An isoleucine, contacted by two binder helices at once, sat at the center of the site on 50S ribosomal protein L29 from Candidatus Gottesmanbacteria. All structures and binding outcomes here were computed, and none was measured.

Target sequence: MTKKEKRLKVLKEKLSFYEGKLYRHMFDYQPDLTESIFTKVTRQDVIILNVAIEDLRQKIDKLES

Starting minibinder, 81 residues: SRLDAIRRTADSVKAKVRLARRKGVITERFFDAFMRALDDVKSLAAAWKADGDVSDRSISRLERKLDAIKKEIERILAANA

Structure prediction before any mutation:
Amino acid sequence: MTKKEKRLKVLKEKLSFYEGKLYRHMFDYQPDLTESIFTKVTRQDVIILNVAIEDLRQKIDKLES
Amino acid sequence: SRLDAIRRTADSVKAKVRLARRKGVITERFFDAFMRALDDVKSLAAAWKADGDVSDRSISRLERKLDAIKKEIERILAANA
Repeated sequence: MTKKEKRLKVLKEKLSFYEGKLYRHMFDYQPDLTESIFTKVTRQDVIILNVAIEDLRQKIDKLES
Repeated sequence: SRLDAIRRTADSVKAKVRLARRKGVITERFFDAFMRALDDVKSLAAAWKADGDVSDRSISRLERKLDAIKKEIERILAANA
């Protein structure tokens, strides 16, 4: 396996990990509508996961281009 | 480095979240959510530092999200001072 192929494998494995974590948050999410501030805070995990996912997708796109 | 600063800021914000919990101005559920988000910030910054291949755009996005969390807890503490 080439260095490029090894790097792509690692990046795709990390992407799958974060996508799975995001899916579990979305699936298990049960909003408590009594606290608007709490709603803003509980979505921070989703926002951080999306930052990680977008970074990984950009890195993969560069290697495959 | 910017990633080291992110990790240090996240620790500073975690201390403020603990203070807010000790003062009773946030619920246990709110506390857990804040701490989880800040731990995710730290883990991502550490992972990016170890990788060494991260864009300015990605670092800027993480900085902005951390700053938003920081400002929210500071606003809560100020409103209940």

The binder's second helix lay along a nonpolar strip of the target, from Ile37 through the central Ile48 to Ala52, with the third helix alongside. This design was the first lead.

Trp48Tyr changed a second-helix residue that rested against target Val51 and Asp55 and hydrogen-bonded to the latter. The binder with Trp48Tyr was predicted to underperform the current lead by a wide margin. No reliable bound arrangement emerged, suggesting that the smaller phenol could not reproduce the indole's packing and hydrogen-bond geometry.

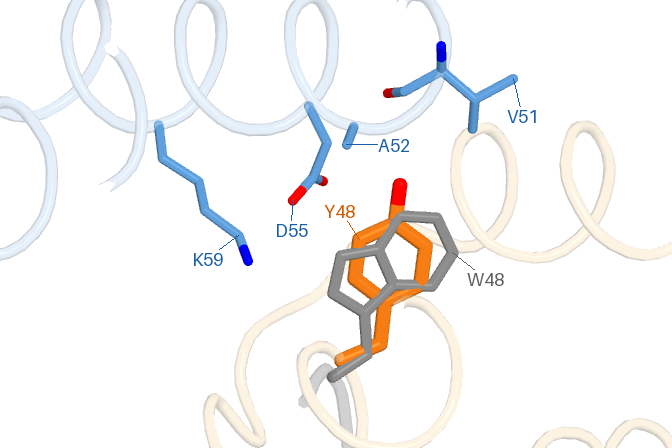
Trp48Tyr overlaid on the earlier design's pose near target Val51, Asp55 and Lys59, with the old side chain gray, the new one orange and target residues blue. Each close-up shows one of several predicted models, with close polar atoms joined by dashes; only those that persist from model to model count as bonds in the text.

Ile69Tyr enlarged a third-helix residue that only grazed target Gln44. Following this replacement, the target was expected to be bound about as well as by the current lead. The tyrosine hydrogen-bonded to Gln44 and reached Ile48, while binder Arg61 lost its salt bridge to target Glu54. These changes may have offset each other, and Ile69 stayed.

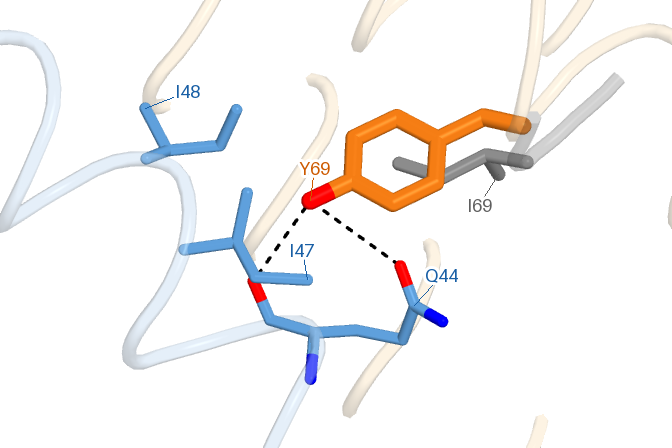
Ile69Tyr beside target Gln44, Ile47 and Ile48.

Phe30Asp put a carboxylate early in the second helix, where the ring had touched target Ile37 and Val41. Against the current lead, this variant was predicted to bind far tighter. Asp30 kept the Ile37 contact and hydrogen-bonded to the backbone of target Phe38, while binder Ala33, Phe34 and Arg36 gained contacts with Phe38, Ile37 and His25, respectively. The short polar side chain probably anchored this end and let its neighbors settle closer. The variant became the current lead.

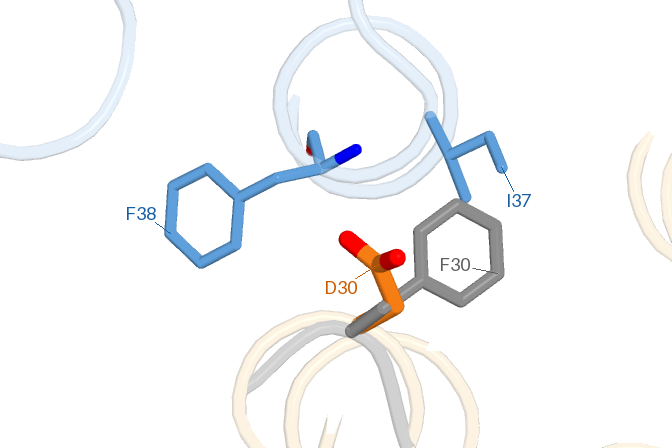
Phe30Asp near target Ile37 and Phe38, with the old binder overlaid on the new pose.

Lys65Pro altered a third-helix residue lying across target Ile47 and Ile48. It was flagged as leaving predicted affinity about unchanged. Proline kept both contacts and added Gln44, although binder Arg36 lost its salt bridge to target Asp45. The lysine's charge seemed dispensable, but the replacement was not adopted.

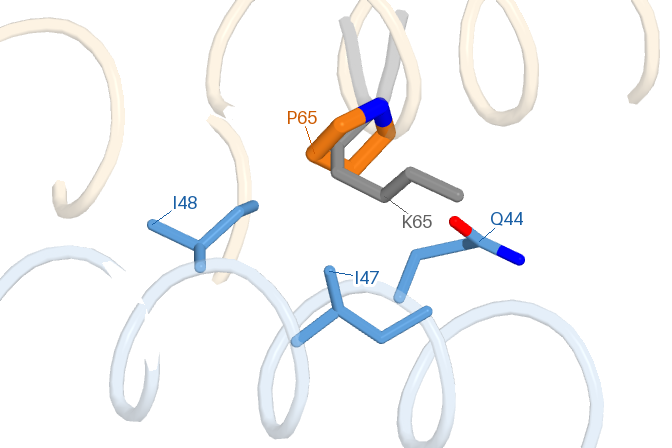
Lys65Pro beside target Gln44, Ile47 and Ile48.

Val13Ile lengthened a first-helix residue with no persistent target contact. The binder with Val13Ile matched the current lead in the predictions. Isoleucine made no lasting contact either, the likely reason for the tie, and Val13 remained.

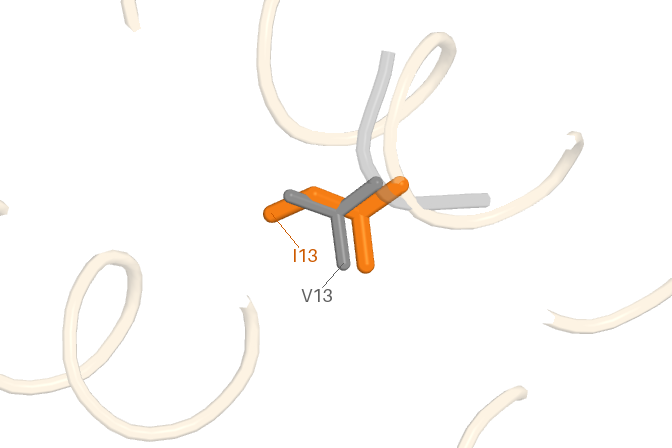
Val13Ile, with no target residue near enough to draw.

Asp40Ser removed a second-helix charge that formed a salt bridge with target Lys21 but also sat near the negative Asp45. Following the replacement, the target was expected to be bound worse than by the current lead. Serine hydrogen-bonded to both residues, and binder Arg36 lost its contacts with target His25 and Asp45. Neutral hydrogen bonds apparently did not make up for the Lys21 ion pair.

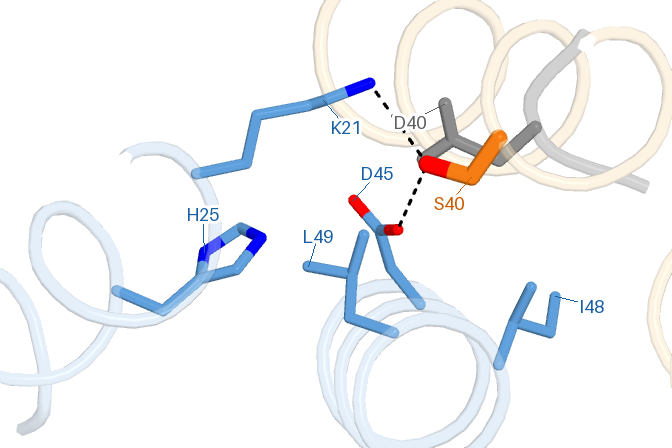
Asp40Ser among target Lys21, His25 and Asp45.

Asp51Glu extended an acid at the end of the second helix that paired with target Arg7 and Lys59. Set against the current lead, the variant had about the same modelled affinity. Glutamate paired with Lys14 and Lys59 and approached the like-charged Asp55, probably an even trade. Asp51 was kept.

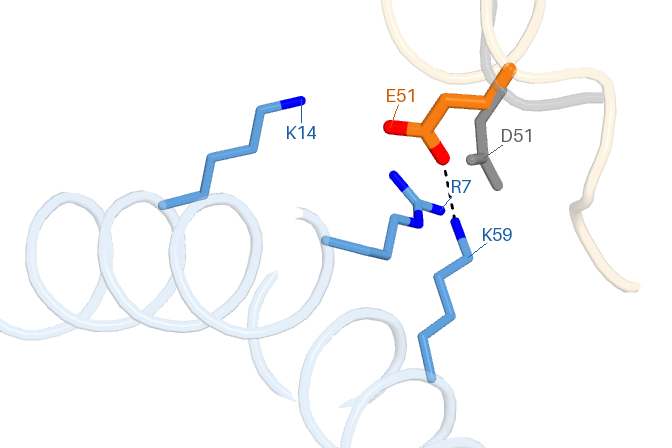
Asp51Glu among target Arg7, Lys14 and Lys59.

Ala47Met placed a long, flexible side chain at a second-helix position that had no consistent contact with the target. The prediction flagged an affinity gain over the current lead. Methionine lay against target Lys14, Tyr18 and Leu56, and binder Ser43 gained a hydrogen bond to Tyr18. Covering this surface, which alanine was too short to reach, likely outweighed binder Arg36's lost contacts with His25 and Asp45. Met47 joined Asp30 in the current lead.

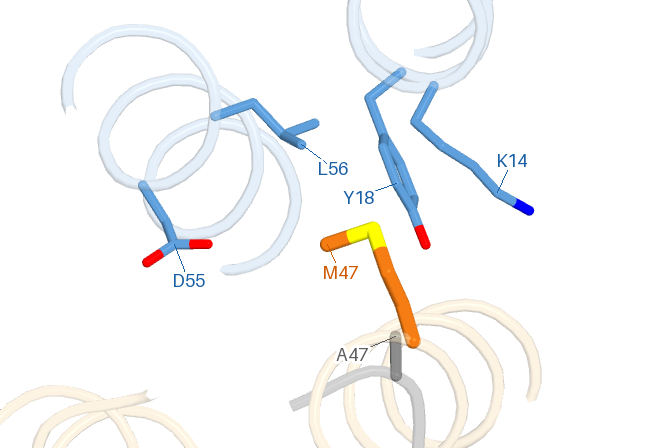
Ala47Met near target Lys14, Tyr18 and Leu56.

Asp40Val replaced the acid that paired with target Lys21, sat near Asp45 and now also touched Leu49. The binder with Asp40Val was predicted to underperform the current lead. Valine made nonpolar contacts with Lys21, Ile48 and Leu49. Like serine, it gave up the salt bridge, suggesting that attraction to Lys21 mattered more than repulsion from Asp45.

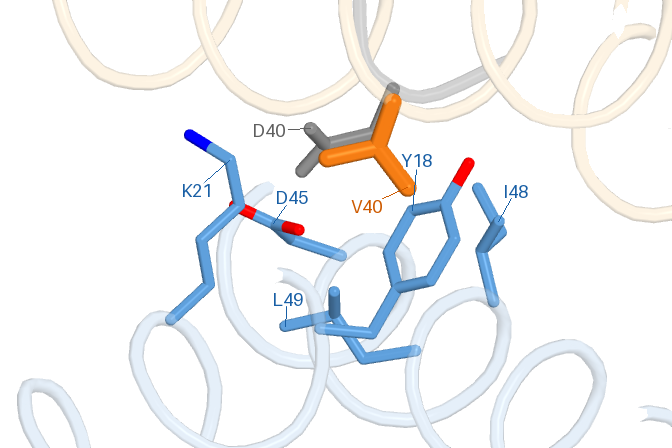
Asp40Val among target Lys21, Asp45, Ile48 and Leu49.

Lys65Pro was tried again with Met47 present, the lysine still lying on target Ile47 and Ile48. Following the replacement, the target was expected to be bound as well as by the current lead. Proline again added Gln44, while binder Met47 lost touch with Tyr18. Proline often strains a helix, but no net cost appeared here, and the lead stood.

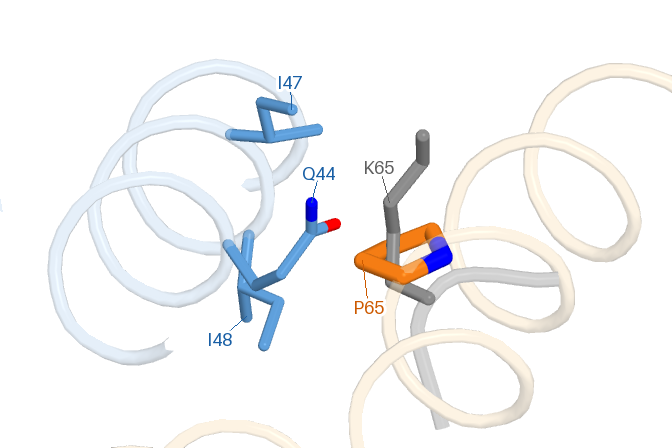
Lys65Pro in the Met47 background, beside target Gln44, Ile47 and Ile48.

Lys65Ala cut that same side chain, which spanned target Ile47 and Ile48, down to a methyl group. The variant and the current lead were computed to bind about equally. Alanine retained only Ile48, and binder Asp53 lost its salt bridge to target Arg7. A small contact apparently sufficed, though Lys65 stayed.

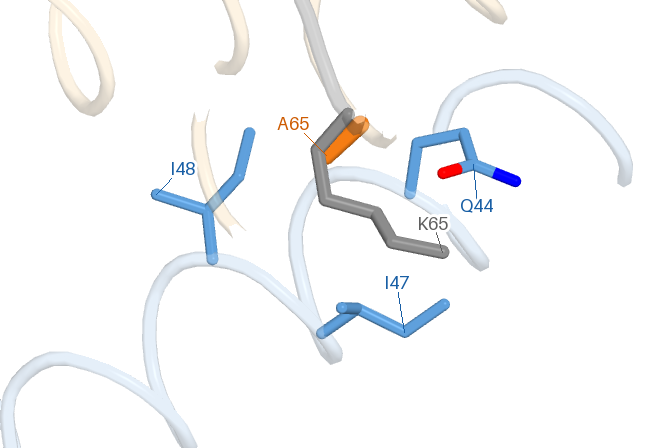
Lys65Ala beside target Gln44, Ile47 and Ile48.

Asp51Leu made a nonpolar residue of the acid bridging target Arg7 and Lys59. It was flagged as roughly neutral for predicted affinity. Leucine leaned on Arg7 and hydrogen-bonded to it through the backbone, while binder Asp53 lost its Arg7 pairing. These peripheral salt bridges probably contributed little net binding, and the lead was unchanged.

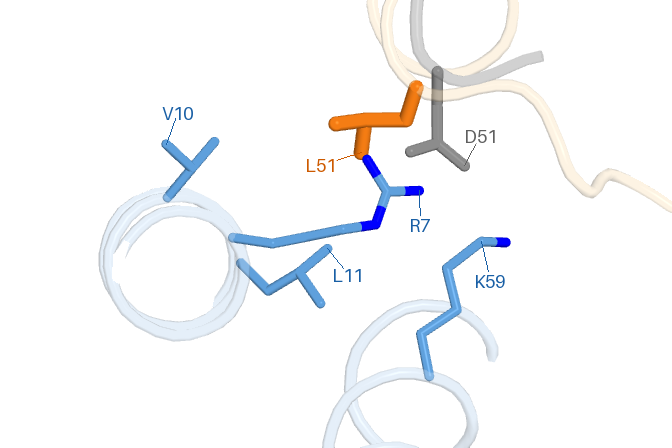
Asp51Leu near target Arg7, Val10, Leu11 and Lys59.

Leu44Glu introduced a charge midway along the second helix, where leucine nestled against target Val51 and Ala52. The binder with Leu44Glu was predicted to fall far short of the current lead. It could not be placed on the target with confidence, probably because burying a carboxylate against nonpolar side chains strips away its water without compensation.

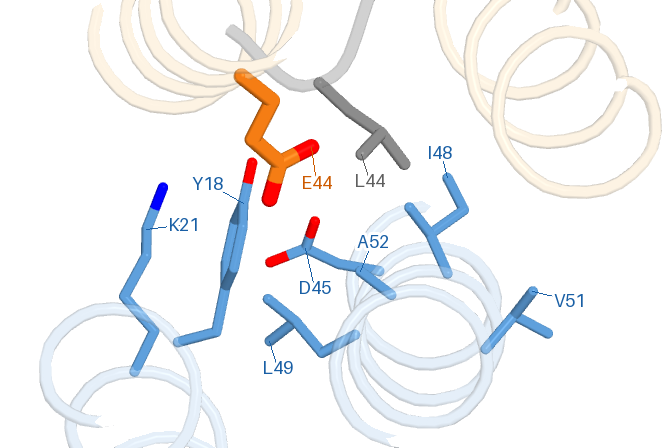
Leu44Glu near target Ile48, Leu49, Val51 and Ala52.

Lys65Trp put a bulky ring where lysine touched target Ile47 and Ile48. Following this replacement, the target was expected to be bound less well than by the current lead. Tryptophan also reached Gln44 and Val51, but binder Leu62, Ala68 and Asp53 lost contacts with Ile48, Gln44 and Arg7, respectively. Since proline and alanine were tolerated, the bulk may have nudged the third helix away.

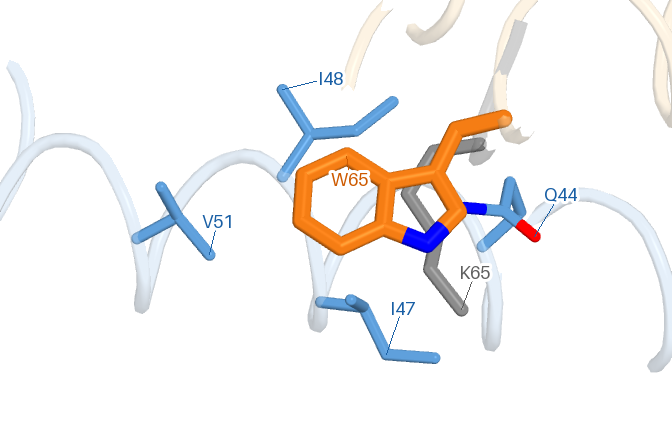
Lys65Trp beside target Gln44, Ile47, Ile48 and Val51.

Ala33Arg enlarged a second-helix residue tucked against target Phe38 and Val41. Compared with the current lead, the variant was predicted to bind more weakly. Arginine traded that packing for a salt bridge to target Asp28, while binder Asp30 lost its hydrogen bond to the Phe38 backbone and Met47 lost Tyr18. The close fit allowed by alanine was probably worth more than the new ion pair.

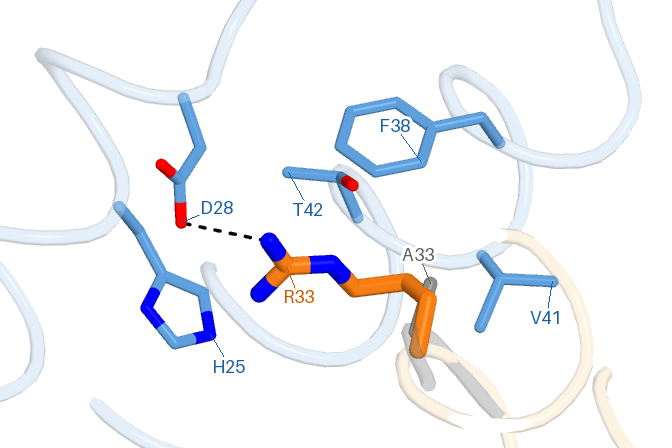
Ala33Arg near target His25, Asp28, Phe38 and Val41.

Ser58Tyr added a ring at a third-helix position that only brushed target Asp55. The prediction flagged no clear change in affinity. Tyrosine contacted Val51, Glu54 and Asp55 and hydrogen-bonded to Glu54 and Gln58, but binder Trp48 lost its packing against Asp55. The gain and loss may have cancelled, and Ser58 was retained.

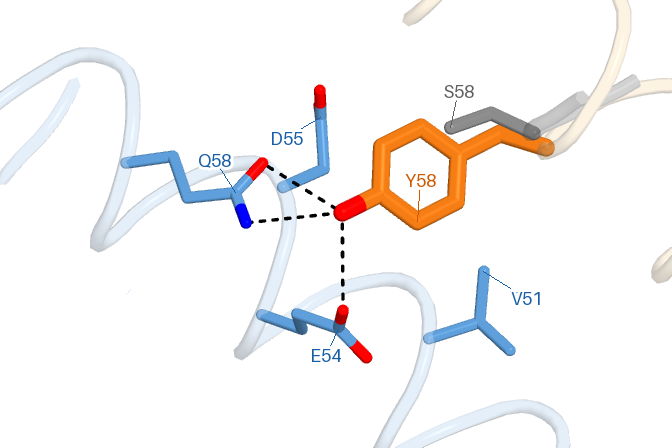
Ser58Tyr beside target Val51, Glu54, Asp55 and Gln58.

The best design overall carried Phe30Asp and Ala47Met and was predicted to bind far better than the start, with a confidently modelled interface.

Final sequence: SRLDAIRRTADSVKAKVRLARRKGVITERDFDAFMRALDDVKSLAAMWKADGDVSDRSISRLERKLDAIKKEIERILAANA

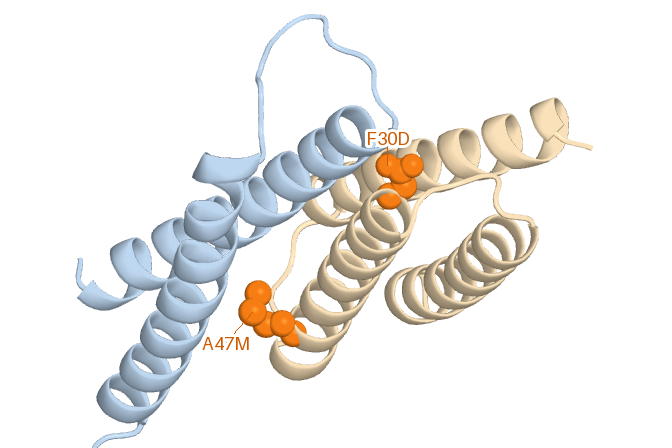
The final complex, with the target pale blue, the binder pale orange and the side chains from Phe30Asp and Ala47Met as orange spheres.

The predictions favored a binder whose second helix carried the interface: nonpolar Leu44 against target Val51 and Ala52, the large Trp48 at Val51 and Asp55, and a long hydrophobic residue at 47 reaching Tyr18 and Leu56. They also favored a short hydrogen-bond acceptor at 30 for the target's Phe38 backbone, a small residue at 33, and an acid at 40 facing Lys21. Binder positions 13, 51, 58 and 69 accepted the replacements tried without benefit, so extra contacts alone were a poor guide. The changes to avoid were a negative charge at 44, a smaller ring at 48, a neutral residue at 40, and bulk at 30, 33 or 65.